Researcher: A phenylalanine on one helix, with leucines and charged residues nearby, marks this site on ParE, the toxin of an archaeal parDE toxin-antitoxin system. The binder is a nanobody, and both chains are numbered sequentially, with no antibody scheme.

The target: MLLNIMYEIRSIPLFDDVFSKIIPLNKQDDFKRRILKLSENPYAGKPLGYKYLREIKLDKFRVYYMVFDKEVIVLLITVSDKKTQKKTIDFIKQNTHLFKEIVKNINNKGVM

The starting binder: QVQLVESGGGLAQAGGSLRLSCAASGRTDSVYVTAWFRQPPGKEREFVAAGIWLFDVTYYADSVKGRFTISRDNAKNTVYLQMNSLKPEDTAVYYCAASKSILFERSSDYAYWGQGTQVTVSS

Structure prediction before any mutation:
């Protein structure tokens, strides 16, 4: 039904570290499974001013990601709670060029 | 626009400890990443530790993991590097650096630098 293109889910170190720090351990596997559904529907999240910049809500947390149609990649950027949401969105918008460069270099071993 | 001043360097014995401070002033509300770099004698400047304070995450060079701790006192606009179990190889000029970039390992990613503080570890 929805199987036109499967996007590869990739993360940057910031995402991995924030996720492991703030998401309760007993919820991490469930949240990972819910995030992996973006592979089939990358535009499921709420747009954040740009079509390619999205958030999904998992309980009280927000996961921020970018969709790269040419590379067929979803890049996981970071996680926040509601209190830090605005500052997190502002940070991501100020650094979108960096995230685009990371995706362009992904077949070059993803060095940061 | 942002000034960084390091202090706390000096002479230590191997196995000892030192705590470096980096006091920030000016337009610090635009700083997302604060880091420590060091330049050993005759070597290039190398990454030591960084904090991305919006997300309360920290990163360390492999050579200092478990021995050094970066932290911040937001009320004083001051970042610290607690250096424990010091080795002669830790001898270097230590620099504080600050940036709006998420990349934290390359010195070219940082717009603001302190003048450095000397750390010397004797055997």
């Amino acid at each position: 039904m929805l199987l036109n293109i499967m996007y590869e889910i990739r993360s940057i170190p910031l995402f991995d570290d924030v996720f492991s720090k703030i998401i309760p351990l007993n919820k991490q596997d469930d949240f990972k499974r819910r995030i992996l559904k973006l592979s089939e529907n990358p535009y499921a999240g709420k747009p954040l001013g740009y079509k390619y910049l999205r958030e999904i809500k998992l309980d009280k947390f927000r996961v921020y990601y970018m969709v790269f149609d040419k590379e067929v990649i979803v890049l996981l950027i970071t996680v926040s709670d509601k209190k830090t949401q605005k500052k997190t969105i502002d940070f991501i918008k100020q650094n979108t060029h960096l995230f685009k460069e990371i995706v362009k270099n992904i077949n070059n071993k993803g060095v940061m | 626009q942002v000034q960084l001043v390091e202090s706390g360097g000096g002479l230590a014995q191997a196995g000892g400890s030192l705590r470096l401070s980096c006091a920030a002033s000016g337009r610090t509300d635009s700083v997302y990443v604060t880091a420590w770099f060091r330049q050993p004698p005759g070597k290039e400047r190398e990454f030591v530790a960084a904090g991305i304070w919006l997300f309360d995450v920290t990163y360390y060079a492999d050579s200092v993991k478990g021995r050094f701790t970066i932290s911040r006192d937001n009320a004083k606009n001051t970042v610290y590097l607690q250096m424990n179990s010091l080795k002669p190889e830790d001898t270097a000029v230590y620099y504080c650096a600050a940036s709006k970039s998420i990349l934290f390992e390359r010195s070219s990613d940082y717009a603001y630098w302190g003048q450095g503080t000397q750390v010397t570890v004797s055997s």

How do they meet?

Modeller: Nothing here is measured; structures and outcomes alike are computed. That phenylalanine is the target's F91, and all three binder loops reach it: CDR1 through Y32, CDR2 through L54 and F55, and CDR3 through I102. CDR2 also extends to the target's D17, V18 and K21, and CDR3 to its L98 and F99. Each trial is compared with the parent, the best design so far.

Researcher: The first trial is L54F+V57T in CDR2. L54 rests on the target's K87 and F91, and V57 on D17 and V18. What is your predicted verdict: a help, a hindrance, or neither?

Modeller: A large hindrance, with no reliable bound structure. The ring may crowd position 54, or threonine may be too polar for 57, but the pair doesn't separate them.

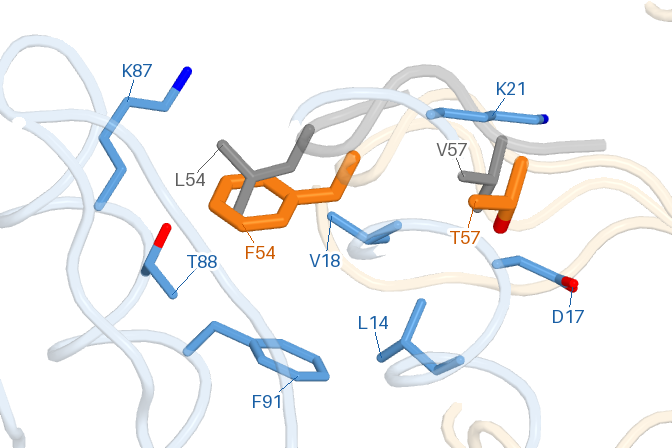
L54F+V57T near the target's D17, V18, K87 and F91, with old side chains gray, new ones orange and target residues blue. These views use one predicted model apiece and draw its polar contacts as dashes; the text counts only contacts that most of the models share.

Researcher: D56S removes the CDR2 aspartate that lies against the target's K21 and forms a salt bridge with it. Is it a predicted upgrade?

Modeller: No, more of a sidegrade. Serine only grazes K21, so the bridge seems to contribute little, as is common for charge pairs that water can reach.

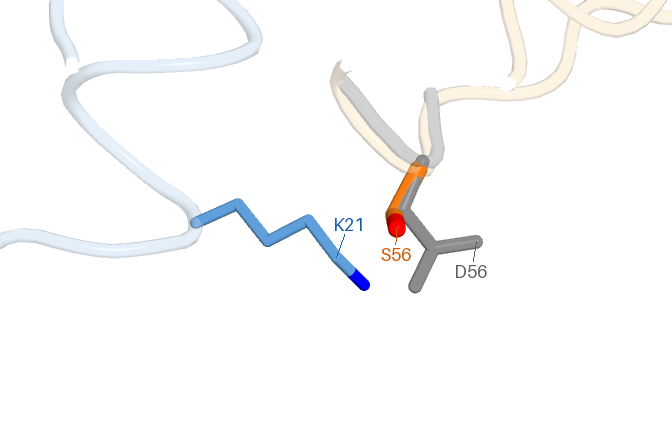
D56S beside the target's K21.

Researcher: In Y59M+I102K, the CDR2 tyrosine touches and hydrogen-bonds to the target's D17, while the isoleucine sits against F91, L98 and F99. Does the variant show enhanced predicted affinity over the parent?

Modeller: No, greatly diminished, and its placement is uncertain. Methionine cannot replace the hydroxyl's hydrogen bond, and lysine brings charge to a greasy patch. Either could be responsible.

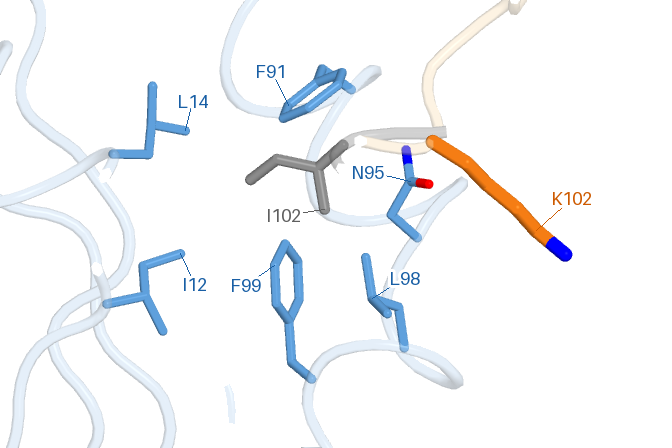
I102K near the target's F91, L98 and F99, with the variant laid onto the earlier design's pose.

Researcher: L54S changes only the leucine on the target's K87 and F91. Sort it by prediction: stronger binder, weaker binder, or no change.

Modeller: Much weaker, with no dependable pose. A small polar serine probably leaves F91's ring and the carbon stretch of K87 uncovered.

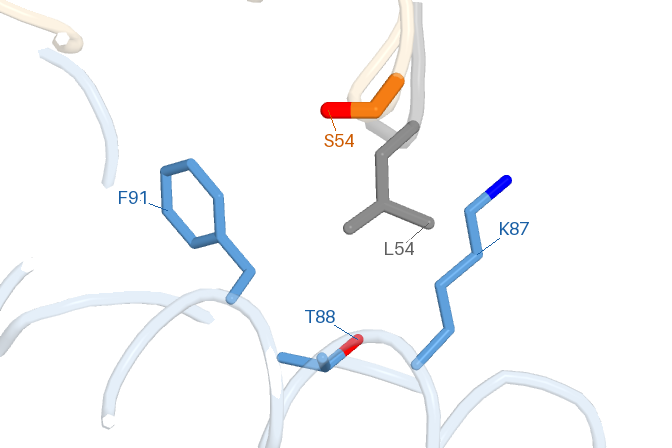
L54S beside the target's K87, T88 and F91.

Researcher: L54Q+F55V replaces that leucine and its neighbour, whose ring nestles among the target's L14, V18, T78, T88 and F91. Would you expect it to help, hinder, or do neither?

Modeller: Hinder, severely. No convincing complex emerges. Glutamine adds polarity and valine is too short to fill the ring's space, so both are plausible causes.

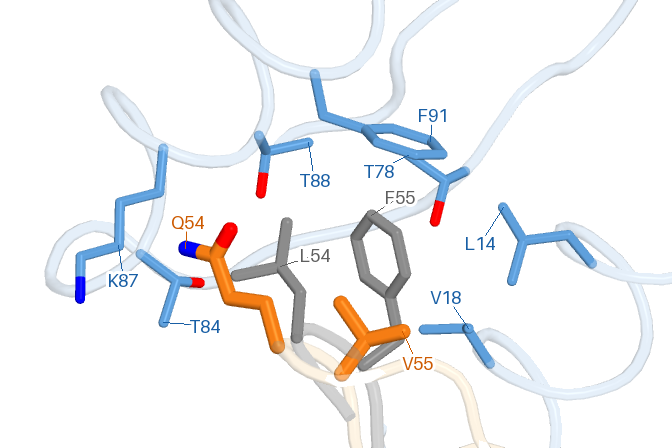
L54Q+F55V near the target's L14, V18, K87 and F91, with the variant laid onto the earlier design's pose.

Researcher: D56E lengthens the acid that pairs with the target's K21. Do the predictions make that an upgrade?

Modeller: No, it comes out about level. Glutamate keeps the charge but hardly reaches K21. As with serine, losing the bridge appears to cost little.

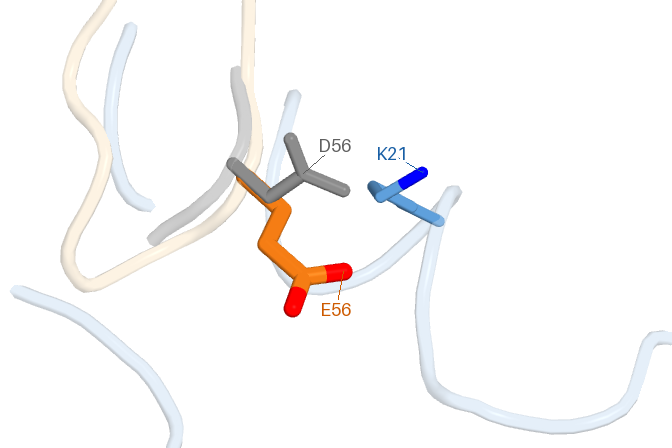
D56E beside the target's K21.

Researcher: I102V+L103D alters CDR3, where I102 meets the target's F91, L98 and F99, and L103 leans on L98. Is modelled affinity enhanced?

Modeller: No, sharply diminished, and the binder has no settled position. Valine trims the hydrophobic surface while aspartate puts a charge beside L98. Their shares of the loss are unknown.

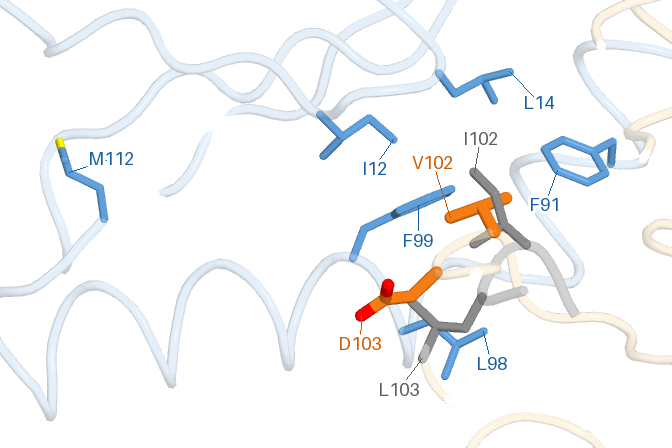
I102V+L103D near the target's F91, L98 and F99.

Researcher: S30N+I102P pairs a CDR1 serine that has no steady target contact with the same isoleucine on F91, L98 and F99. Which predicted bin: stronger, weaker, or no change?

Modeller: No change. N30 just brushes the target's Q94, and P102 sits against F91, N95 and L98. Proline's nonpolar ring seems a workable substitute, although N30 could mask a small effect.

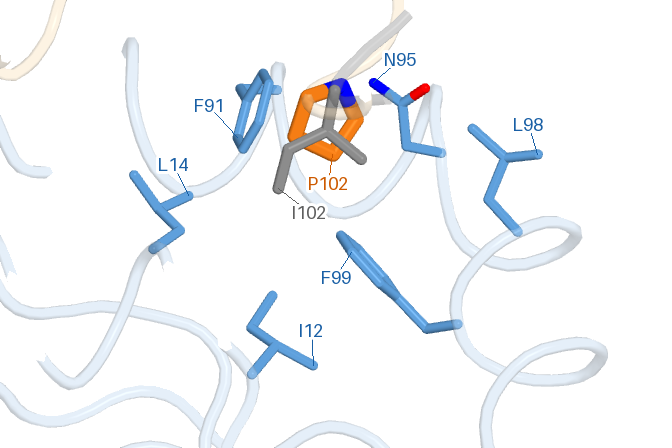
I102P near the target's F91, N95, L98 and F99.

Researcher: I102D puts an acid in place of that hydrophobic contact. What is the computed verdict: help, hindrance, or neither?

Modeller: A major hindrance, leaving no trustworthy pose. A carboxylate against the target's F91, L98 and F99 would likely shed water without gaining a polar partner.

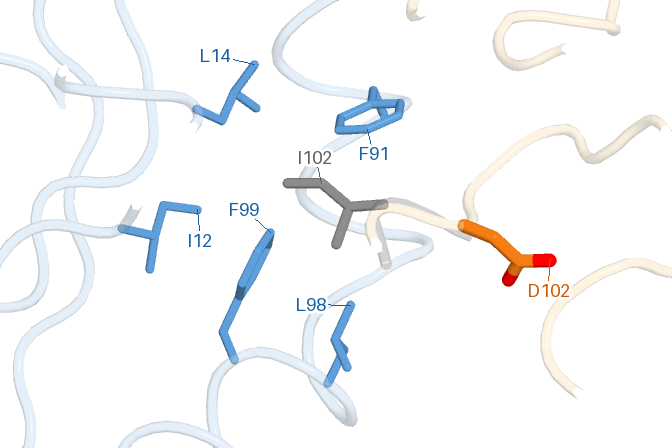
I102D near the target's F91, L98 and F99.

Researcher: S101D+E105I is also in CDR3. S101 skims the target's N95 and L98, and E105 makes no lasting contact. Is this an expected upgrade?

Modeller: No, a steep downgrade, with no clear binding mode. Such light contacts don't explain it. A charge near L98 or a changed loop shape are possibilities.

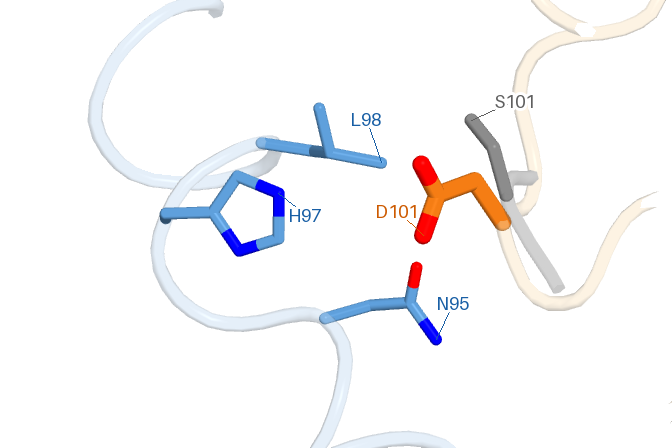
S101D near the target's N95, H97 and L98.

Researcher: V57L enlarges the CDR2 valine lying on the target's D17 and V18. Does predicted affinity rise above the parent's?

Modeller: Yes, it is enhanced, and this becomes the parent. L57 rests on D17 but no longer on V18. The binder also loses D56's salt bridge and Y59's packing against D17, so the contacts don't account for the gain. Perhaps the longer side chain seats the loop better.

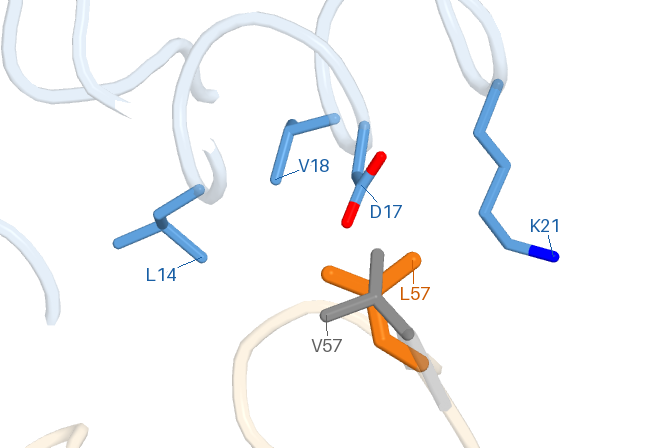
V57L near the target's L14, D17, V18 and K21.

Researcher: In this parent, I102 touches the target's L14, F91 and L98. Where do the predictions put I102T: stronger, weaker, or unchanged?

Modeller: Weaker. T102 keeps L14 and F91 but loses L98, though Y59 settles back against D17. Threonine is branched like isoleucine but shorter and more polar, so it probably covers the patch less well.

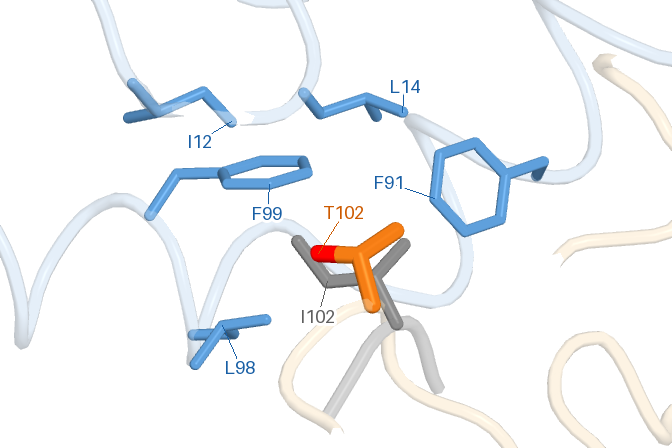
I102T near the target's L14, F91 and L98.

Researcher: For S30I+F55A, S30 now grazes the target's Q94, and F55 still lies among L14, V18, T78, T88 and F91. Is the pair predicted to help, hinder, or neither?

Modeller: To hinder greatly, with no credible complex. The space left by removing the ring is the likelier cause, but S30I is not ruled out.

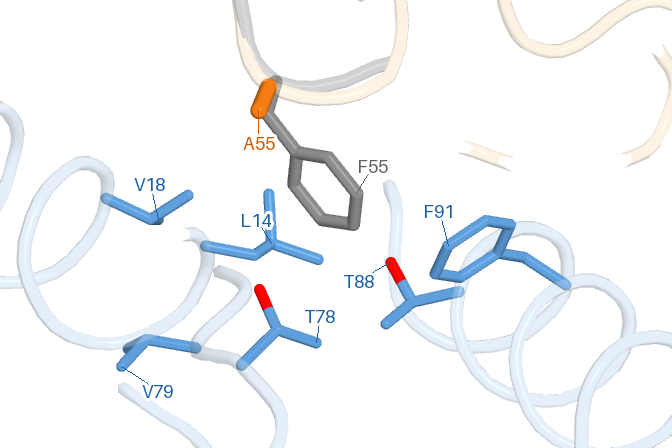
F55A near the target's L14, V18, T78, T88 and F91, with the variant laid onto the earlier design's pose.

Researcher: L54G+D56Q removes the side chain on the target's K87 and F91, and changes D56, which now has a backbone hydrogen bond with K21. Is it a modelled upgrade?

Modeller: No, a large downgrade, and the pose is unresolved. Earlier edits at 56 were tolerated, so I suspect glycine, which offers no side chain to pack and loosens the loop.

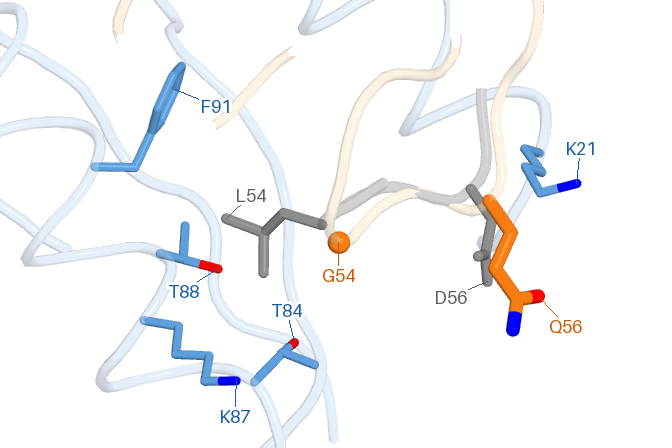
L54G+D56Q near the target's K21, K87 and F91, with the variant laid onto the earlier design's pose.

Researcher: L54V+S101G shortens the leucine on the target's K87 and F91, and the serine that lightly touches N95. Is affinity expected to be enhanced?

Modeller: No, much diminished, without a reliable placement. Valine is hydrophobic but may lack the reach, while glycine could make CDR3 too flexible. Neither is isolated here.

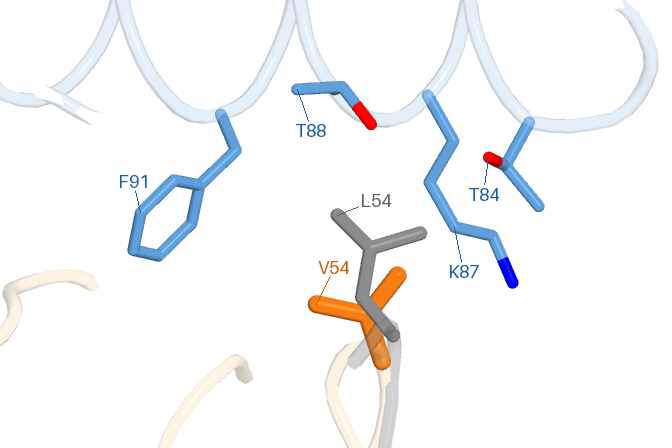
L54V near the target's T84, K87, T88 and F91.

Researcher: L54Q on its own swaps that same leucine for an amide. Sort its predicted binding as stronger, weaker, or no different.

Modeller: Far weaker, again with no firm pose. Glutamine is roughly leucine's size, so bulk alone seems insufficient. With every substitute so far accompanying a large loss, the target's K87 and F91 appear to favor both leucine's shape and its nonpolar character.

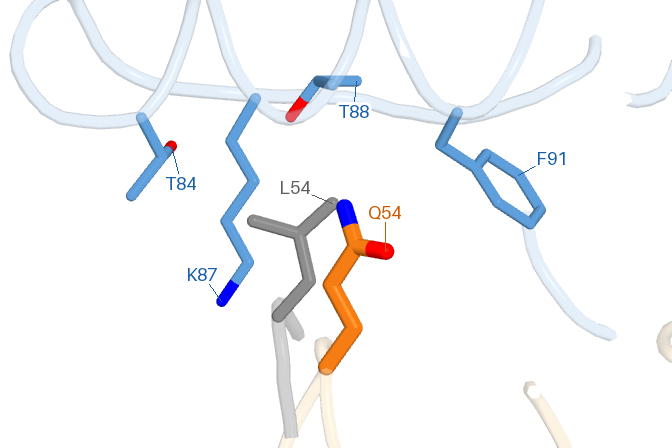
L54Q near the target's T84, K87, T88 and F91.

Researcher: I102P+F104Y changes the isoleucine on the target's L14, F91 and L98, plus a CDR3 phenylalanine with no consistent target contact. What verdict do the predictions give: help, hindrance, or neither?

Modeller: A help, and both edits pass into the parent. P102 lies on F91 and L98, while Y104 stays off the target. Proline may stiffen the loop, or tyrosine may suit its surroundings better. Proline came out level alongside S30N in an earlier parent, so neither edit can take the credit alone.

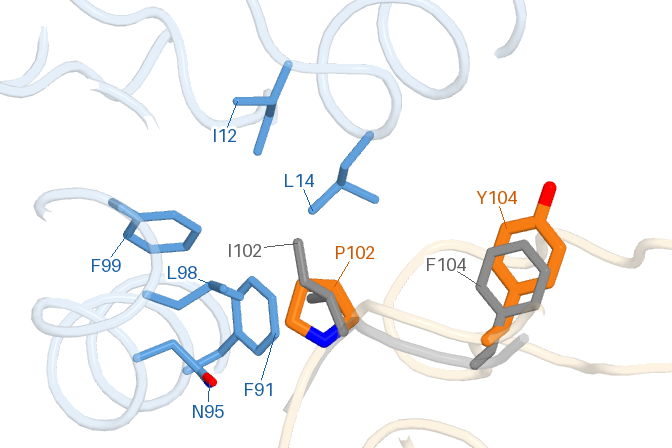
I102P+F104Y near the target's L14, F91 and L98.

Researcher: V33T gives a hydroxyl to a CDR1 position with no regular target contact. Is that a predicted upgrade?

Modeller: Yes, an upgrade, and it is kept. T33 makes no steady contact either, so the interface offers no direct explanation. It might influence how the neighbouring Y32 is held.

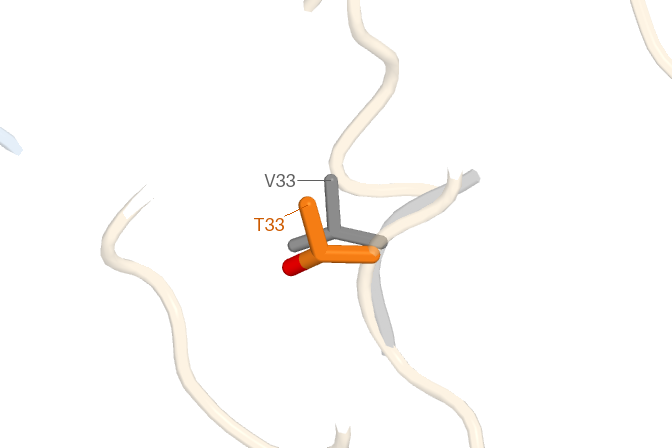
V33T, with no target residue close enough to be drawn.

Researcher: Which design comes out best overall?

Modeller: The one carrying V33T+V57L+I102P+F104Y. It is predicted to bind far better than the start, with a confidently modelled interface.

Its sequence: QVQLVESGGGLAQAGGSLRLSCAASGRTDSVYTTAWFRQPPGKEREFVAAGIWLFDLTYYADSVKGRFTISRDNAKNTVYLQMNSLKPEDTAVYYCAASKSPLYERSSDYAYWGQGTQVTVSS

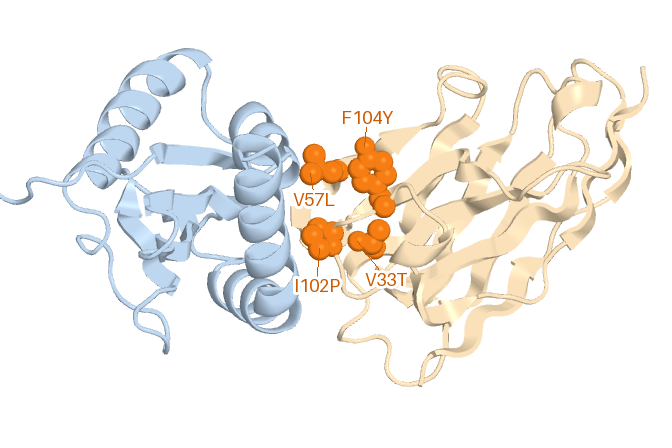
The whole final complex, with the target pale blue, the binder pale orange and side chains that differ from the start as orange spheres.

Researcher: So what does this target want from a binder?

Modeller: The predictions favor nonpolar cover around the target's F91. In CDR2, that means leucine at 54 against K87 and F91, and phenylalanine at 55 reaching L14, V18, T78 and T88, though 55 only changes alongside other edits. In CDR3, they favor proline or isoleucine at 102 against F91 and L98, with the binder's L103 also on L98.

Around that core, the binder's Y32 hydrogen-bonds to the target's Q94 and Y59 to D17, while D56 and K100 make backbone hydrogen bonds with K21 and N95. None of those bonds is tested in isolation. Leucine is favored over valine at 57, and threonine over valine at 33, away from the interface. Position 56 tolerates serine or glutamate, so its salt bridge looks dispensable.

The predictions argue against replacing L54, shrinking F55, or putting charged or polar side chains at 102, and suggest caution with acids at 101 and 103, beside the target's L98.